Biochemist: A serine near the start of a target helix offers both its backbone and its hydroxyl to one aspartate of our 87-residue minibinder. The target is an anti-sigma factor antagonist from Fusobacteriota.

Target sequence: MINNFEILEKNLEGVKELKVIGELDALVAPKLKERITKLVEADCIKFIIDFEEVTHINSLAMGILRGKLKVVKEMGGDIKLIKLNEHIKTIFEMIGLDEIFEIYETEEEAVNSFK

Starting binder: DKNVDEMTEEEKQKILDSAVIKALLDIRYFLARNNPDGKLTEEEKEPFKGPFLNFMKEFLGADGWKKEEIDKLHEILWKKVLDILAQ

Structural biologist: Every structure and outcome we discuss is computed, and none rests on a measurement.

Biochemist: What does leucine in place of binder Pro51 do?

Structural biologist: It is far superior by the score and becomes the working design. Proline, in the binder's second helix, has no lasting target contact, whereas leucine rests against target Leu60. Added hydrophobic contact and a more regular helix may both help.

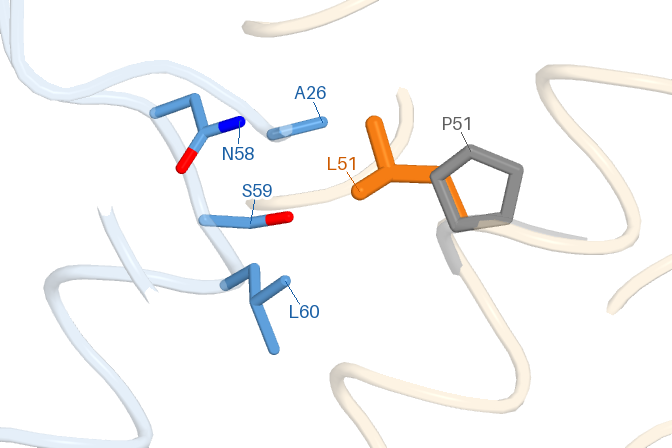
Leucine (orange) in place of binder Pro51 (gray), with target Ala26, Asn58, Ser59 and Leu60 in blue. Here and below, any dashes link polar atoms that lie close in one sampled model; the discussion ignores those that don't recur across predictions.

Biochemist: And glycine in place of that Leu51?

Structural biologist: It underperforms badly in silico, so leucine stays. The contact with target Leu60 disappears, suggesting that the nonpolar side chain matters beyond simply removing proline, although glycine also forms helices poorly.

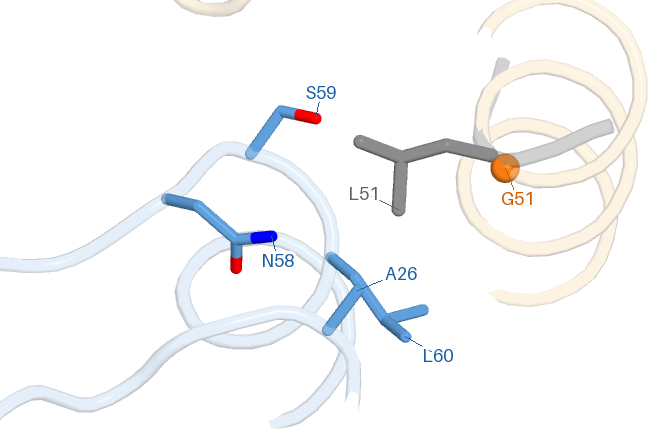
Glycine in place of binder Leu51, near target Ala26 and Leu60.

Biochemist: How does tyrosine in place of binder Asp63 fare?

Structural biologist: It is computed to be favorable and is kept. This second-helix aspartate forms salt bridges with target Arg66 and Lys70. Tyrosine instead hydrogen-bonds to Arg66 and lies against both it and target Ile100. The ring's broader surface may outweigh the loss of those bridges and two nearby backbone hydrogen bonds.

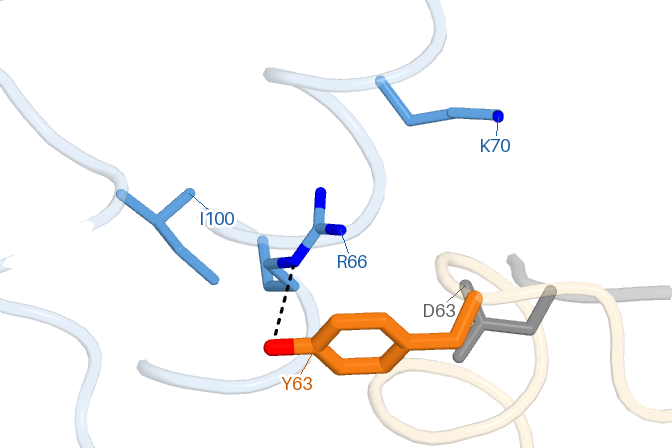
Tyrosine in place of binder Asp63, with target Arg66, Lys70 and Ile100.

Biochemist: What about alanine in place of Asn54, on the same helix?

Structural biologist: That is inferior by the score, and asparagine remains. Both residues only graze target Leu60. Binder Tyr29 loses its contact with target Glu23, but nothing local explains the result.

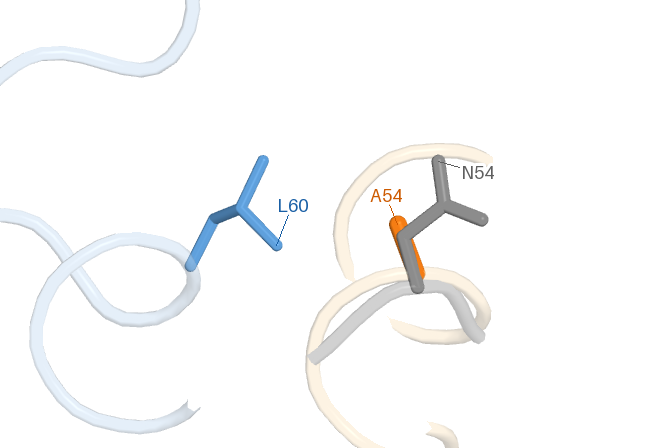
Alanine in place of binder Asn54, beside target Leu60.

Biochemist: The next step puts isoleucine in place of Arg33, in the binder's first helix.

Structural biologist: It is predicted to be strongly deleterious and is dropped. The variant cannot be placed reliably on the target. Arg33 pairs with target Glu23 in the starting design but has no persistent contact in the working design, so the cause is unclear.

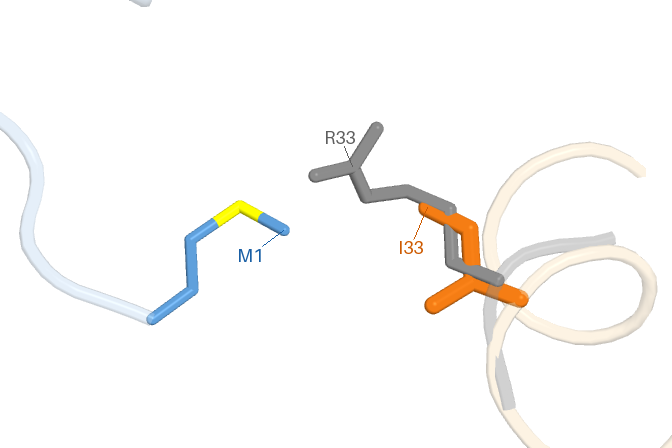
Isoleucine in place of binder Arg33, overlaid on the earlier design's pose, with target Met1.

Biochemist: And tryptophan in place of Asp1, in the binder's opening loop?

Structural biologist: By the score it is far inferior, so aspartate stays. Tryptophan spreads over target Arg66, Leu69, Lys70, Lys73 and Ile100, but Arg66 loses both its salt bridge to Asp1 and its hydrogen bond to binder Tyr63. On this basic patch, extra bulk apparently makes a poor trade for those two interactions.

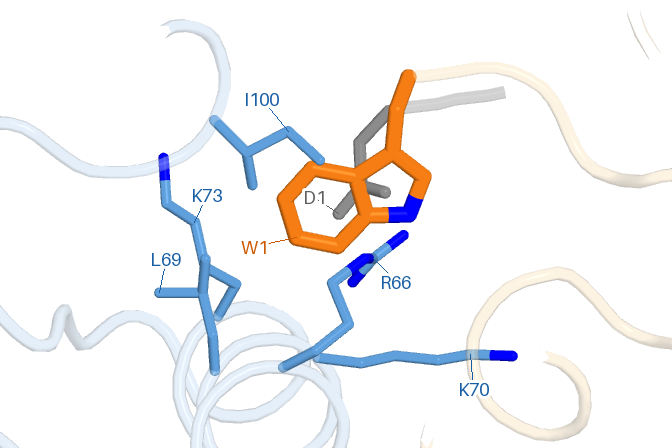
Tryptophan in place of binder Asp1, with target Arg66, Leu69, Lys70, Lys73 and Ile100.

Biochemist: What happens with histidine in place of binder Asp26?

Structural biologist: The mutation is computed to be highly unfavorable and is discarded. This first-helix aspartate is the one that hydrogen-bonds to the backbone and side chain of target Ser59. With histidine, no trustworthy bound arrangement emerges. A bulkier ring probably cannot reproduce the carboxylate's paired bonds.

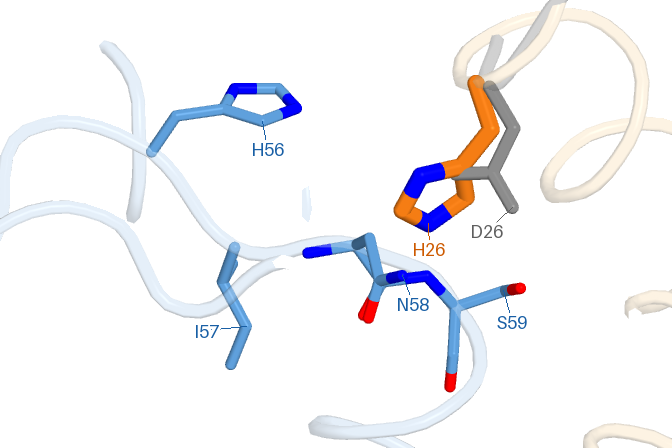
Histidine in place of binder Asp26, overlaid on the earlier design's pose, with target His56 through Ser59.

Biochemist: What about proline in place of binder Asn54?

Structural biologist: It greatly underperforms the working design in silico and is set aside. Like asparagine, it only brushes target Leu60, but binder Leu51 shifts from Leu60 to target Ala26. Proline lacks a backbone amide hydrogen and may distort the helix.

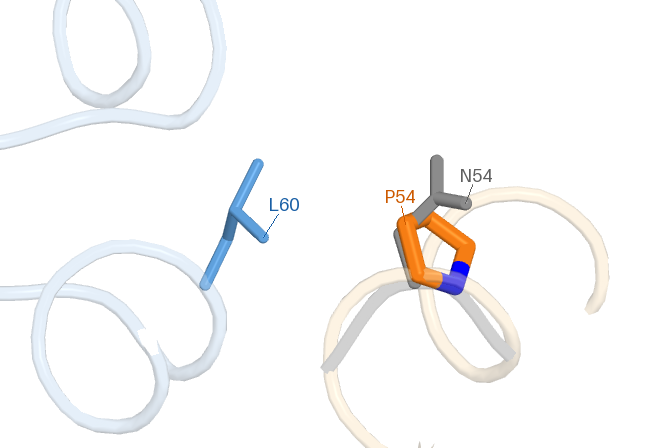
Proline in place of binder Asn54, beside target Leu60.

Biochemist: And alanine in place of Lys22, in the binder's first helix?

Structural biologist: That is predicted to be strongly beneficial and joins the working design. Lysine touches target Asn58, Ser59, Met62 and Ile91, while alanine scarcely reaches Ser59 and Ile95. However, binder Ile21 now meets target Met94 and Ile95, and binder Ser18 hydrogen-bonds to the Ile95 backbone. Removing a long, charged chain may let the helix settle onto this hydrophobic patch, even though contacts with target Leu97 and Ile100 are lost.

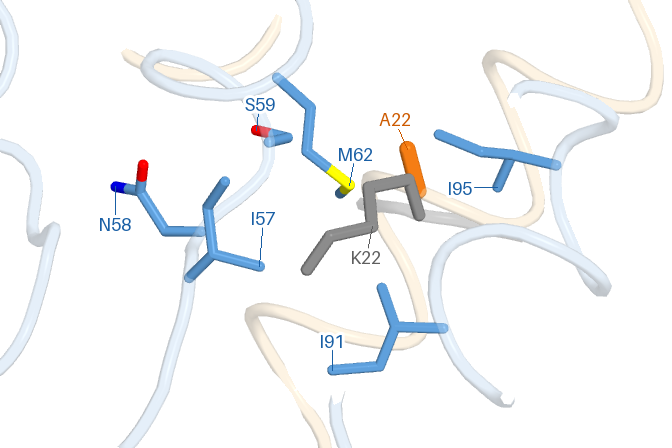
Alanine in place of binder Lys22, with target Asn58, Ser59, Met62, Ile91 and Ile95.

Biochemist: How does leucine in place of binder Phe55 compare?

Structural biologist: It is much inferior by the score, so phenylalanine is retained. From the second helix, the ring spans target Ser59, Leu60 and Gly63, whereas leucine reaches only Ser59. The space over a glycine plausibly suits a broad ring.

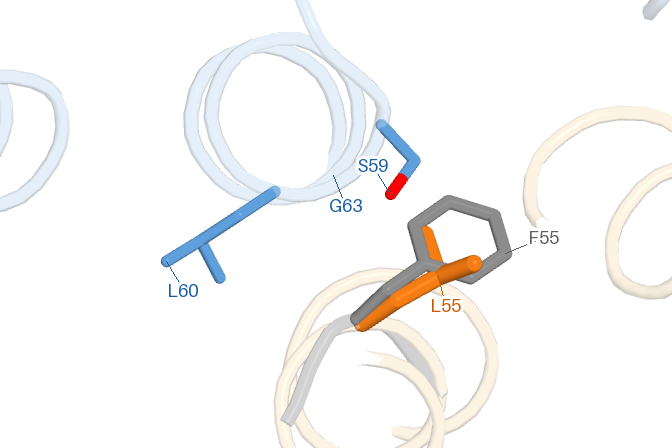
Leucine in place of binder Phe55, with target Ser59, Leu60 and Gly63.

Biochemist: What of glycine in place of binder Arg33?

Structural biologist: It is predicted to be neutral, and arginine stays. In this working design Arg33 does form a salt bridge with target Glu23. Glycine gives that up, so the bridge seems dispensable.

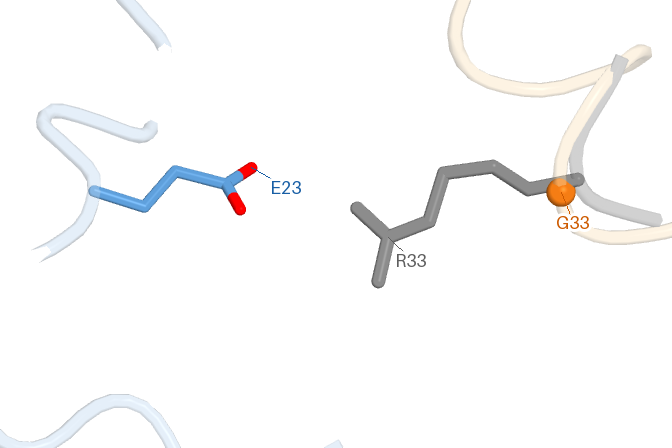
Glycine in place of binder Arg33, near target Glu23.

Biochemist: And serine in place of Ala62, in the binder's second helix?

Structural biologist: The two are about level by the score, and alanine is kept. Either small side chain sits against target Arg66. Binder Glu58 gains packing with target Lys33, to no evident advantage.

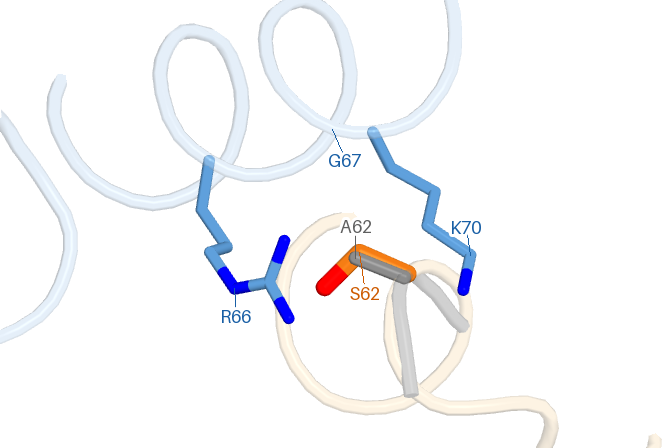
Serine in place of binder Ala62, with target Arg66, Gly67 and Lys70.

Biochemist: What does histidine in place of binder Asp1 do?

Structural biologist: It performs about equally in silico and is not adopted. The salt bridge to target Arg66 gives way to contact with target Lys73. Losing that bridge alone is therefore unlikely to explain the tryptophan result, though the working design has since changed.

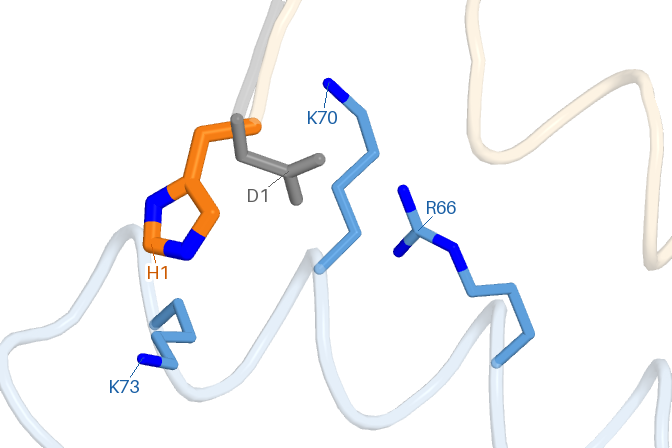
Histidine in place of binder Asp1, with target Arg66, Lys70 and Lys73.

Biochemist: And histidine in place of binder Arg33?

Structural biologist: This step is computed to be neutral, leaving the working design unchanged. Again the bridge to target Glu23 goes without apparent cost. Isoleucine's penalty may reflect its branched shape or the earlier background, which still had binder Lys22.

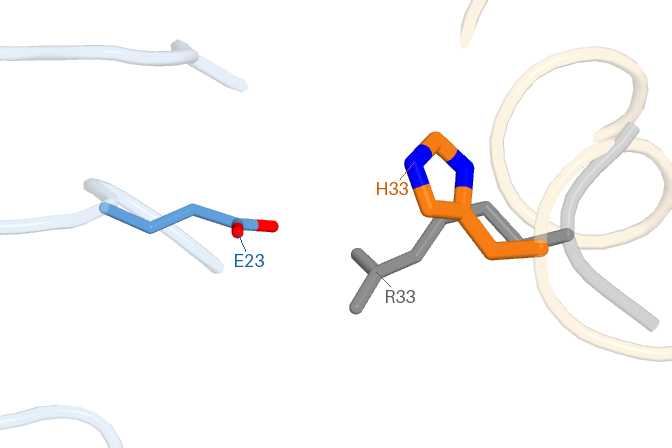
Histidine in place of binder Arg33, near target Glu23.

Biochemist: How about tryptophan in place of binder Ile21?

Structural biologist: It is neither superior nor inferior by the score, so isoleucine remains. Contact moves from target Met94 and Ile95 to Ile91 and Met94, while binder Leu25 switches from Met94 to Ile91. The patch seems to accept more than one nonpolar arrangement.

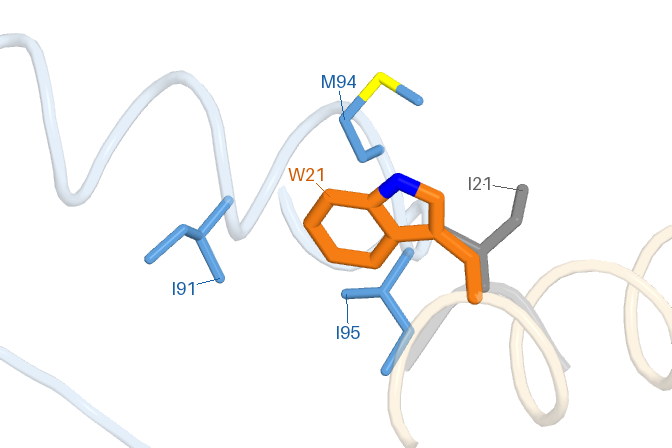
Tryptophan in place of binder Ile21, with target Ile91, Met94 and Ile95.

Biochemist: And tyrosine in place of binder Pro47?

Structural biologist: The mutation is predicted to be neutral and is not carried forward. Proline, early in the second helix, has no stable target contact, and tyrosine only skims target Ala26, probably too lightly to matter.

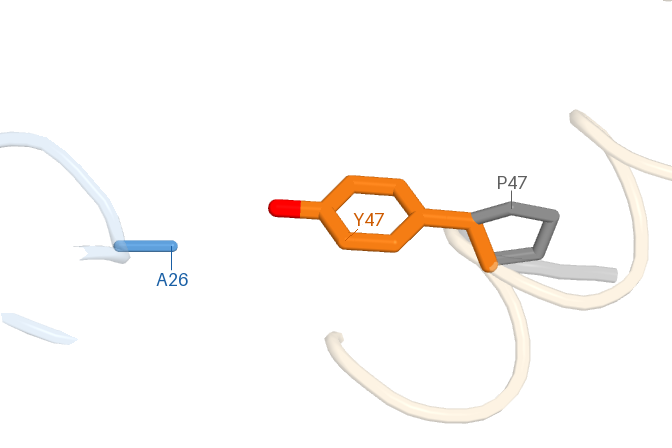
Tyrosine in place of binder Pro47, near target Ala26.

Biochemist: Which design comes out best overall?

Structural biologist: The one with leucine in place of Pro51, tyrosine in place of Asp63 and alanine in place of Lys22. It far outperforms the start in silico, and its interface is predicted with confidence.

Final binder: DKNVDEMTEEEKQKILDSAVIAALLDIRYFLARNNPDGKLTEEEKEPFKGLFLNFMKEFLGAYGWKKEEIDKLHEILWKKVLDILAQ

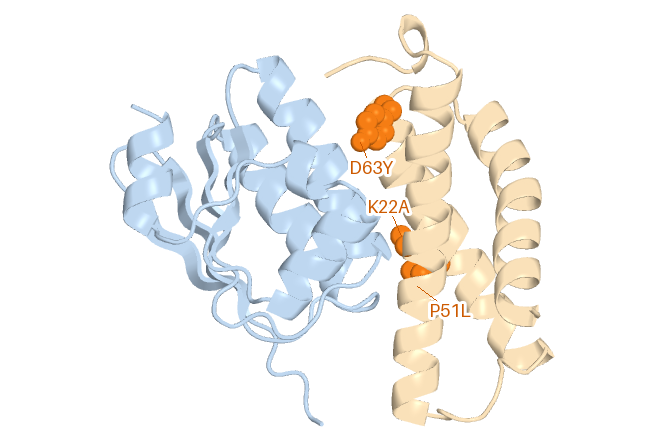
The final complex, with the target pale blue, the binder pale orange and side chains that differ from the start as orange spheres.

Biochemist: So what does this target want from a binder?

Structural biologist: The predictions favor an aspartate at binder position 26 bonding to target Ser59, with hydrophobic contacts around it. Binder Leu51 and the ring of Phe55 cover target Leu60. A small residue at binder position 22 appears to let nonpolar side chains at 21 and 25 cover the patch around target Met94 and Ile95. At target Arg66, tyrosine is preferred to aspartate at binder position 63, while the salt bridges from binder Asp1 and Arg33 look replaceable.

In the binder, the predictions argue against lysine at 22, histidine at 26, leucine at 55, glycine or proline at 51, and alanine or especially proline at 54. Even the tolerant positions appear to have limits, with tryptophan disfavored at 1 and isoleucine at 33.